# Editing a nanobody against a PaaI family thioesterase

The target, a PaaI family thioesterase from Sphingomonadaceae: MIVRLDPDGRARTRMFPERRHTNLADNLHGGTILSLIDVSLFSCSRMFGLIEAGTSVTLDLSVQFLGAGKADQPLDAVAELLKETRRLLFLRGLVEQDGEAIAAYSGTIRKPTAR

The starting nanobody: QVQLQESGGGLVQAGGSLRLSCAASGNTDNIISMGWYRQAPGKERELVAGIRVNGSTKYADSVKGRFTISRDNAKNTVYLQMNSLKPEDTAVYYCAVRQNTDTETFKKYDYWGQGTQVTVSS

The two are predicted to dock like this:
Amino acid sequence: MIVRLDPDGRARTRMFPERRHTNLADNLHGGTILSLIDVSLFSCSRMFGLIEAGTSVTLDLSVQFLGAGKADQPLDAVAELLKETRRLLFLRGLVEQDGEAIAAYSGTIRKPTAR
Amino acid sequence: QVQLQESGGGLVQAGGSLRLSCAASGNTDNIISMGWYRQAPGKERELVAGIRVNGSTKYADSVKGRFTISRDNAKNTVYLQMNSLKPEDTAVYYCAVRQNTDTETFKKYDYWGQGTQVTVSS
């Protein structure tokens, strides 16, 4: 997977799905899309410099599946930070492929707190 | 490497205004924050204002309400609008940039400008 900042400040996590990620109708499994979304929450937060590797956890994730994804072309999760508190990061994003919305999501990450 | 070019410093009377600019060039991918620090003679360098790539800002208490930081993401340029300047704002002002250059480890690198003098006369 590749992580980069877009010019507008959103973080883009790109994967390259293969045929093994598709169901019997040749669409990407929902699990593949969910896996990209989960990675996107952490990679976005790390790209912004908000967390280090390790102990962060996803507290909440909501996903709307909007369209079918296809193998053999790039699949992007594009995320932005909505709000940061001392303990929490609130994010939202869109999964895109070839100009089409595949899924929309929001999530909450608990930052590591050492005591 | 990131190169930083500062401009806009100078001499101004108290109550006046200046606008500092800092343009980043070179490998500017994944710049996550930009900001301004200052150092007066005999004092430690202190943060003046910072702006993250998502637009969020922070300010030193001593400049809140008088200074405004802004960013042009397309030009990788950060600005500091300094209004109602006071003699205690006299310092060398340094542009600073933080960059993530490794998408696997997210290693961070900080780059500094050479500084621009701001002098506020009474």
């Amino acid at each position: 997977m590749i992580v980069r900042l877009d010019p507008d400040g959103r973080a883009r996590t790109r994967m390259f799905p293969e045929r093994r990620h598709t169901n019997l109708a040749d669409n990407l499994h929902g699990g593949t899309i969910l896996s990209l979304i989960d990675v996107s929450l952490f990679s976005c937060s790390r790209m912004f410099g908000l967390i280090e590797a390790g102990t962060s956890v996803t507290l909440d994730l909501s996903v709307q599946f909007l369209g079918a994804g296809k193998a053999d072309q790039p699949l992007d999760a594009v995320a932005e930070l909505l709000k940061e508190t001392r303990r929490l990061l609130f994010l939202r994003g869109l999964v895109e492929q070839d100009g089409e919305a595949i899924a929309a999501y929001s999530g909450t990450i608990r930052k590591p707190t050492a005591r | 490497q990131v190169q930083l070019q500062e401009s806009g410093g100078g001499l101004v009377q108290a109550g006046g205004s200046l606008r500092l600019s800092c343009a980043a060039s070179g490998n500017t991918d994944n710049i996550i924050s930009m900001g301004w620090y200052r150092q007066a003679p005999g004092k430690e360098r202190e943060l003046v204002a910072g702006i993250r790539v998502n637009g969020s800002t922070k300010y030193a208490d001593s400049v809140k309400g008088r200074f405004t930081i802004s960013r042009d993401n397309a030009k990788n340029t950060v600005y500091l609008q300094m209004n109602s300047l006071k003699p205690e704002d006299t310092a060398v002002y340094y542009c600073a940039v933080r960059q993530n250059t490794d998408t696997e480890t997210f290693k961070k690198y900080d780059y500094w400008g050479q500084g621009t003098q701001v002098t506020v006369s009474s």

The site combines the target's N-terminal strands and loop, V3 to G9, with a helical patch at R46, M47 and F48. The nanobody's CDR1 reaches both, CDR2 lies against target L5, G9, F48 and E84, and CDR3 covers the helix and target V3. Numbering is sequential along each chain rather than by an antibody scheme.

All structures and effects on binding here come from computation, not experiment. Each candidate is made from the running best and compared with it.

## Candidate 1: D29F

D29F weakens predicted binding. This CDR1 aspartate forms a salt bridge with target R4, which phenylalanine cannot do. The edited nanobody has no reliable pose, so the lost charge pair is only a plausible cause. The start remains the running best.

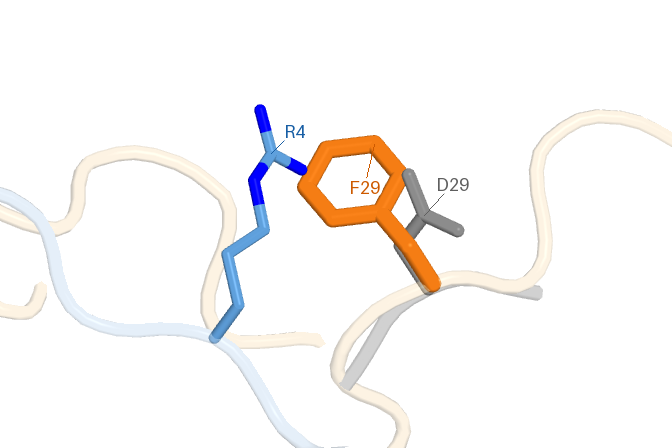
D29F beside target R4, with the old side chain gray, the new one orange and target residues blue. In every panel, a dashed line is a polar contact in that particular model; the text counts only contacts that most of the models share.

## Candidate 2: T28V, N100Y and F106G

With T28V, N100Y and F106G, the nanobody is less likely to bind, by the model. T28 in CDR1 has no stable contact to lose. In CDR3, however, N100 hydrogen-bonds to the backbone of target R46 and M47, and F106 rests on target S43, R46 and M47. No convincing pose emerges to separate the effects, and all three edits are dropped.

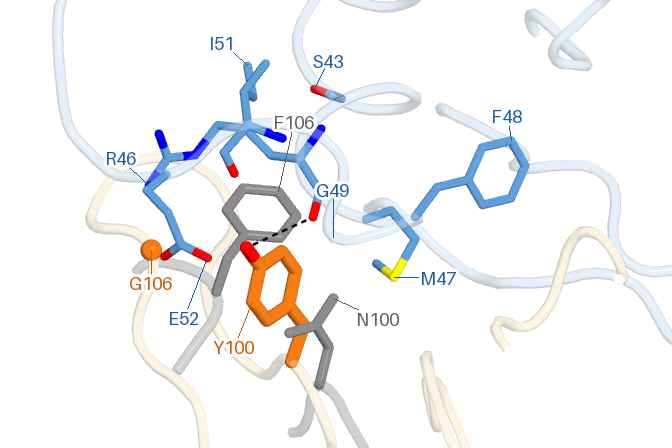
N100Y and F106G near target S43, R46, M47 and F48.

## Candidate 3: F106G

F106G alone comes out behind in the prediction, again without a dependable pose. Glycine removes the ring covering the target's helix and makes the loop more flexible. That could account for the previous result, whatever the other edits did. F106 stays.

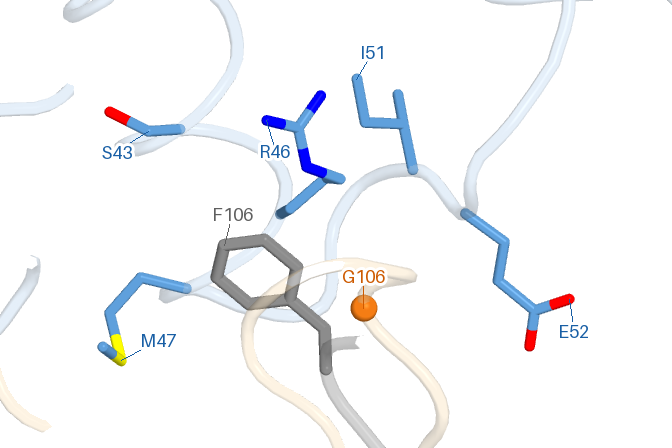
F106G next to target S43, R46 and M47.

## Candidate 4: D29F, N54V and N100Y

Together, D29F, N54V and N100Y strengthen predicted binding, giving a new running best. F29 lies against target R4 in place of the salt bridge. In CDR2, N54 only grazes target L81, whereas V54 contacts both L81 and F48, a nonpolar patch that should suit valine. Y100 trades the asparagine's backbone hydrogen bonds for packing against target R46 and M47.

Binder N30 and R52 gain hydrogen bonds to the backbone of target V3 and G49, respectively, while binder K108 loses its salt bridge to target E52. No single edit can take the credit, but D29F is evidently acceptable in this company.

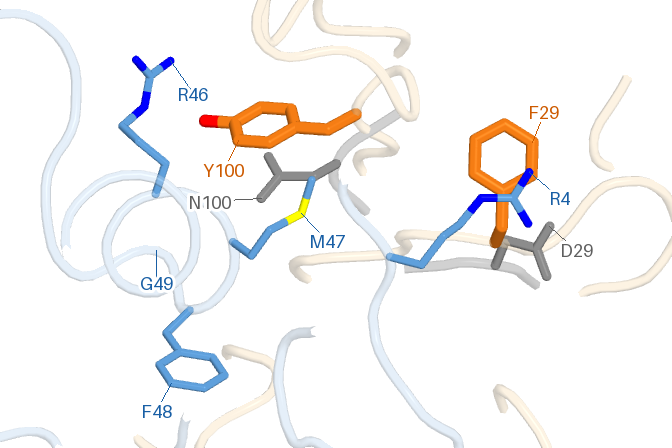
N100Y and D29F with target R4, R46, M47 and F48.

## Candidate 5: I32L

I32L makes predicted binding much weaker and is set aside. I32 in CDR1 touches target M47. Leucine is the same size but branches farther from the backbone, and with no trustworthy pose, the contacts cannot explain such a large drop.

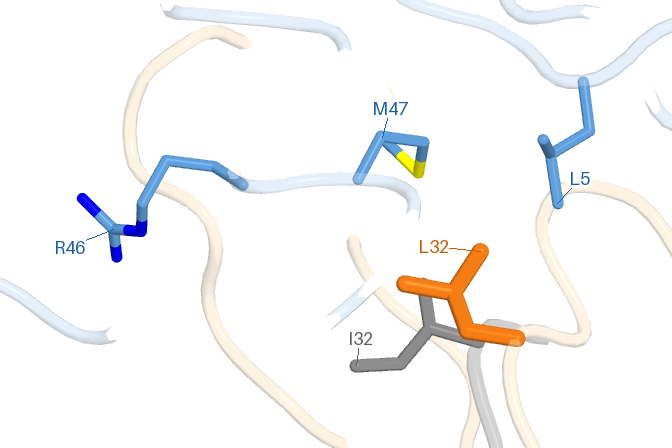
I32L near target L5, R46 and M47.

## Candidate 6: F29M and N30L

The pair F29M and N30L falls behind in the prediction and is discarded. F29 sits against target R4, while N30 hydrogen-bonds to the backbone of target V3 and L5 and touches R4 and M47. Leucine's side chain cannot hydrogen-bond, which may matter beside an exposed strand, but the pose is too uncertain to assign blame.

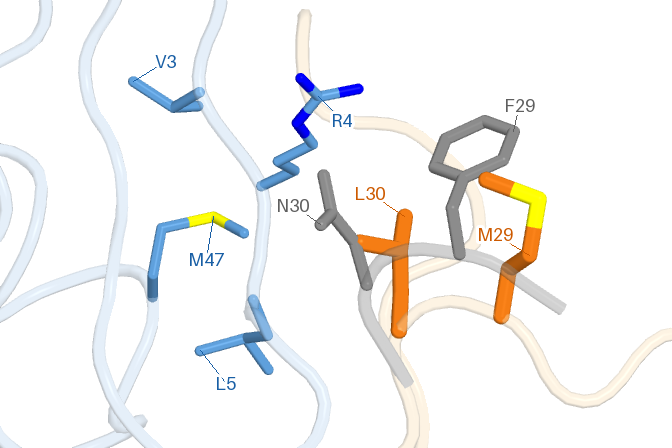
N30L and F29M alongside target V3, R4, L5 and M47.

## Candidate 7: F29L and I32L

Combining F29L with I32L makes the nanobody more likely to bind, by the model, and both edits carry forward. Position 29 moves from target R4 to P7, and position 32 from target M47 to F48. Binder Y100 now reaches target L5 and hydrogen-bonds to the backbone of R46 and M47, while binder N30 lets go of target V3 and M47.

Only F29L separates this from candidate 5, so the effect of I32L appears to depend on the surrounding sequence.

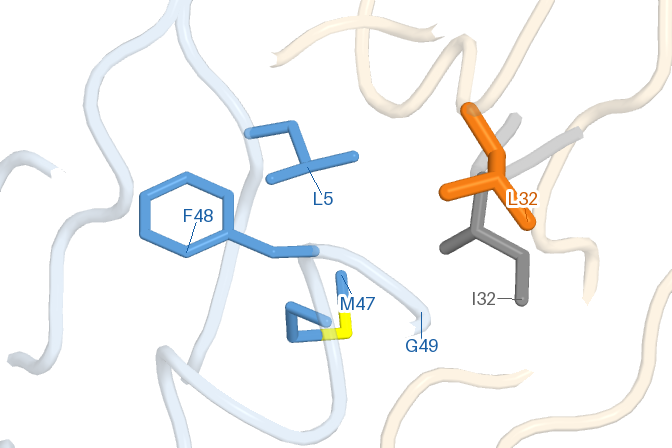
I32L with target L5, M47, F48 and G49.

## Candidate 8: T28V

T28V leaves predicted binding about the same. Threonine has no lasting contact, and the similarly shaped valine only brushes target P7, suggesting a position at the rim of the interface. The running best keeps T28.

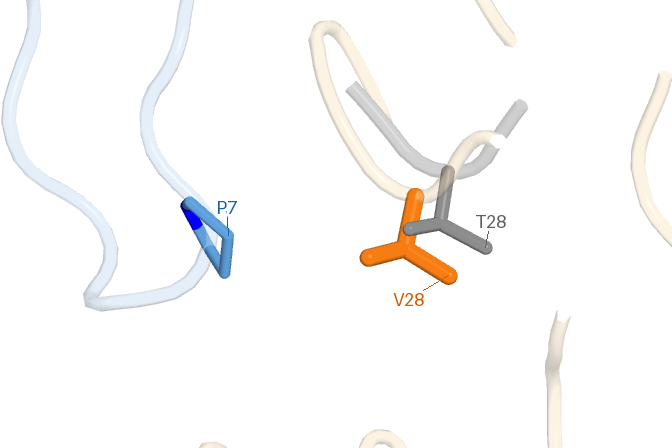
T28V near target P7.

## Candidate 9: F106G

In this background, F106G leaves the nanobody far less likely to bind, by the model. The ring's contacts with target R46 and M47 are removed, and no credible pose remains. The other edits apparently do not make up for it, so F106 is retained.

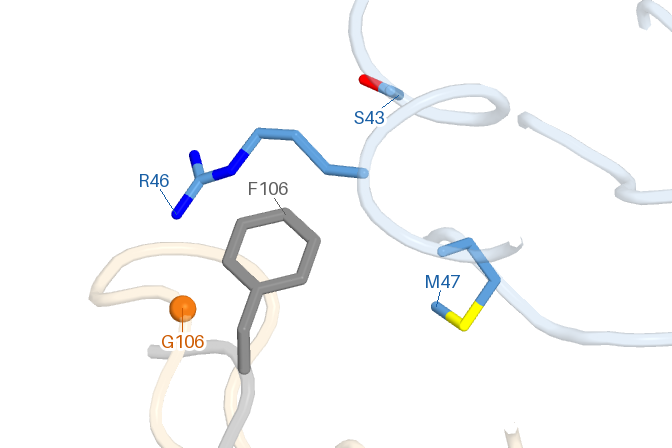
F106G beside target S43, R46 and M47.

## Candidate 10: Y109K

Y109K comes out ahead in the prediction and joins the running best. Neither tyrosine nor lysine at this CDR3 position makes a consistent target contact, so the contacts do not explain the gain. An indirect effect on loop shape is possible.

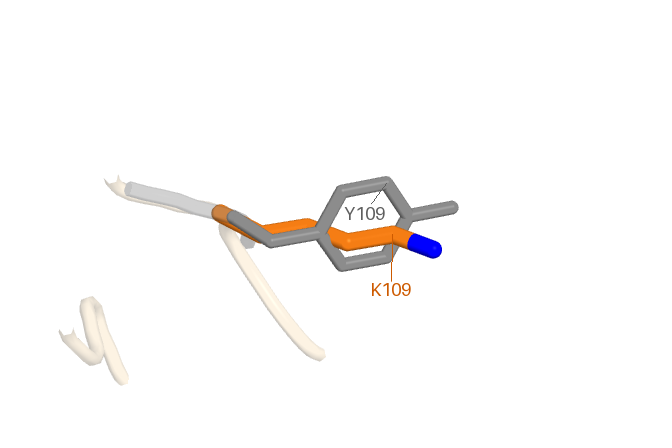
Y109K, with no target residue close enough to draw.

## Candidate 11: R52I and K108V

Predicted binding is weaker with R52I and K108V, and neither is kept. R52 in CDR2 forms a salt bridge with target E84, whereas isoleucine just skims target F48 and L50. Position 108 in CDR3 has no stable contact before or after. Binder V53 gains a contact with target L5. Either edit could be responsible, and both replace a charged side chain with a branched, nonpolar one.

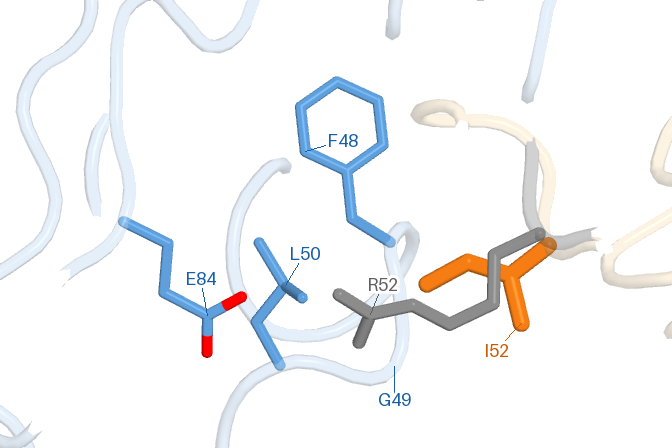
R52I with target F48, G49, L50 and E84.

## Candidate 12: Y100M and F106V

Y100M with F106V lands far behind in the prediction and is dropped. M100 touches target V3 and M47 but loses tyrosine's contact with L5 and its backbone hydrogen bonds. V106 reaches target M47 but no longer R46. The pose shifts, pulling binder L32 off target F48 and breaking binder N30's backbone pairing with target L5. The CDR3 rings may help position the whole nanobody, though their roles are not separated here.

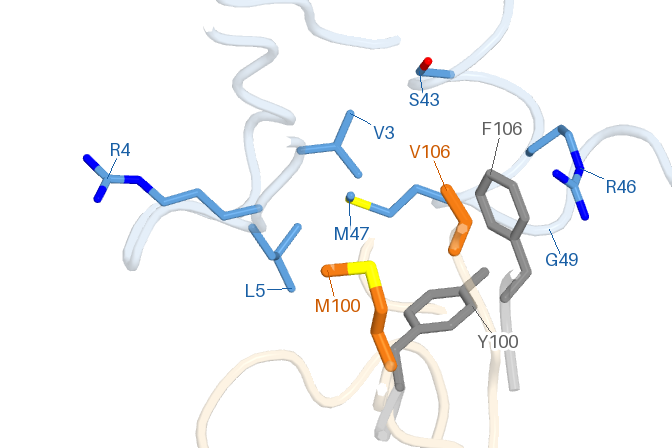
Y100M and F106V around target V3, L5, R46 and M47.

## Candidate 13: T103S

T103S makes binding less likely, by the model, so threonine stays. Both versions of this CDR3 residue hydrogen-bond to the backbone of target V3 and touch M47, leaving the loss unexplained by contacts. Threonine's extra methyl may improve the fit or steady the loop.

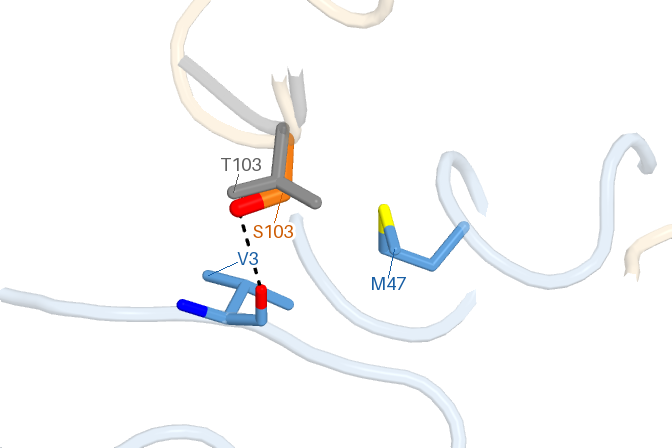
T103S near target V3 and M47.

## Candidate 14: R52N

With R52N, predicted binding is essentially unchanged, and the running best stands. Asparagine gives up the salt bridge to target E84 and finds no steady partner, while binder V53 picks up target L5. The bridge therefore looks dispensable, and its loss alone probably does not explain candidate 11.

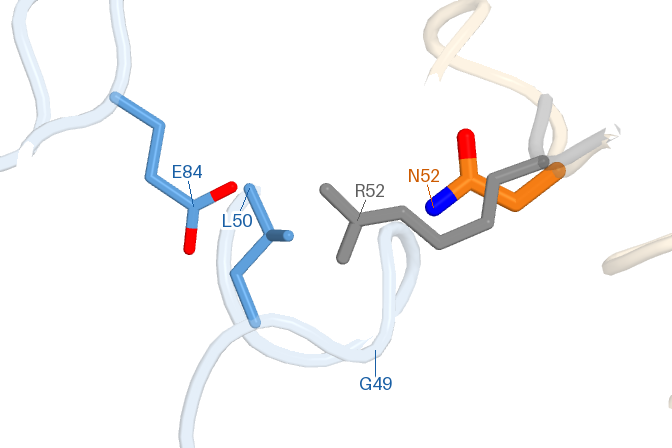
R52N with target G49, L50 and E84.

## Candidate 15: N30T, L32Y and V53I

N30T, L32Y and V53I together sharply weaken predicted binding, and none carries forward. T30 touches target M47, giving up asparagine's contact with R4 and hydrogen bonding with L5. The bulkier Y32 sits on target G49 instead of F48. In CDR2, I53 keeps target G9 and F48 and adds L5.

Binder K108 regains its bridge to target E52, but binder Y100 loses target L5 and binder T103 loses its bond to target V3. A looser hold on the N-terminal strand is a likely cause, though no edit is isolated.

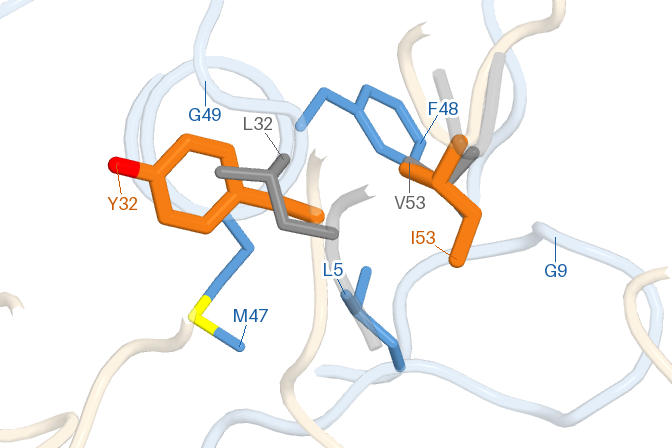
V53I and L32Y near target L5, G9, F48 and G49.

## Candidate 16: L29F

L29F gives stronger predicted binding and becomes the running best. Leucine contacts only target P7, whereas the broader ring spans R4, D6 and P7. Binder V54 also gains target L50.

Wider coverage plausibly helps, but only in the right setting: this sequence differs from candidate 5, which fares very poorly, solely by Y109K. The contacts do not reveal why that matters so much.

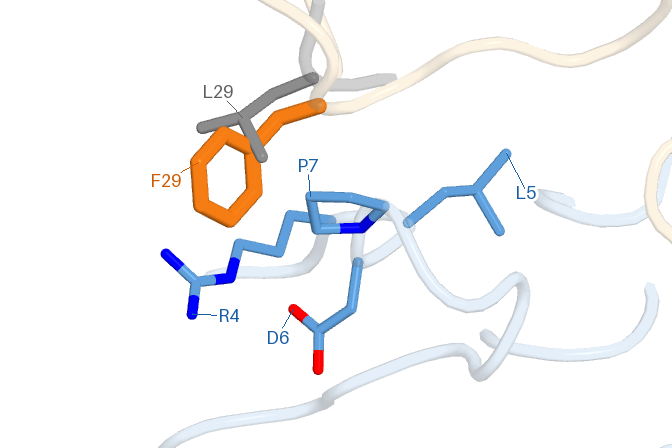
L29F against target R4, L5, D6 and P7.

## Candidate 17: L32V and Y100Q

L32V plus Y100Q comes out far behind in the prediction, leaving the running best unchanged. The shorter V32 touches target M47 rather than F48. Q100 keeps target M47 but loses L5 and the hydrogen bonds to the helix backbone. Binder F29 slips off target D6 and P7, and binder N30 loses its backbone pairing with target L5. The smaller side chains seem to unsettle CDR1, although either edit could dominate.

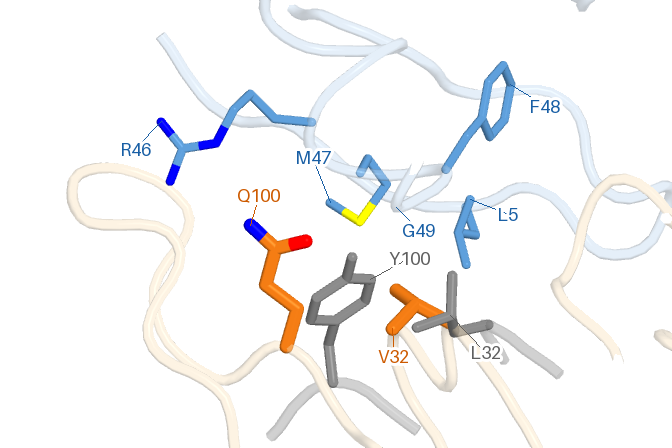
Y100Q and L32V beside target L5, R46, M47 and F48.

## The overall best design

Candidate 16 is the overall best: QVQLQESGGGLVQAGGSLRLSCAASGNTFNILSMGWYRQAPGKERELVAGIRVVGSTKYADSVKGRFTISRDNAKNTVYLQMNSLKPEDTAVYYCAVRQYTDTETFKKKDYWGQGTQVTVSS

It carries D29F, I32L, N54V, N100Y and Y109K. Its predicted binding is much stronger than the start's, and its interface is modelled with confidence. Framework residues R71 and N73 also hydrogen-bond to the backbone of target P7 and D8, respectively.

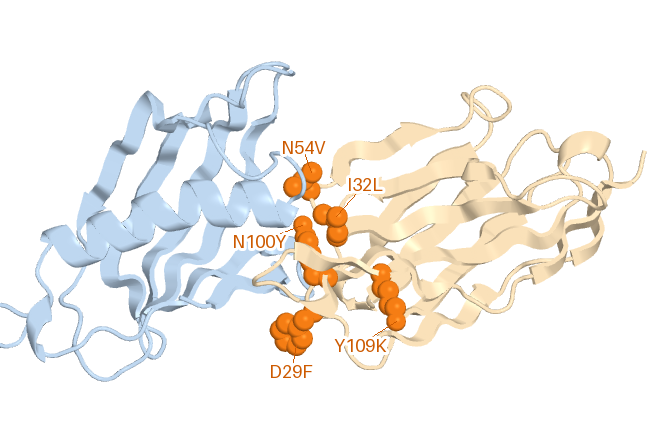
The final complex, with the target pale blue, the binder pale orange and side chains that differ from the start as orange spheres.

## What this target wants from a binder

The predictions favor covering the target's nonpolar patch while hydrogen-bonding to its exposed backbone. Around target R46 and M47, they prefer aromatic residues at binder 106 and 100, with F106 the best supported by single edits. Around target F48, the best design uses medium-sized aliphatic residues: L32, V53 and V54. Along the target's N-terminal segment, it uses N30 and T103 for hydrogen bonds and F29 for broad packing.

Binder T28 and R52 tolerate valine and asparagine, respectively, and no salt bridge looks essential. K109 helps in the model without a steady contact.

The predictions argue against glycine at 106, serine at 103, and combinations that remove Y100's ring or replace N30. They also warn against judging positions 29 and 32 in isolation, since the same residue can help or hurt depending on the rest of the nanobody.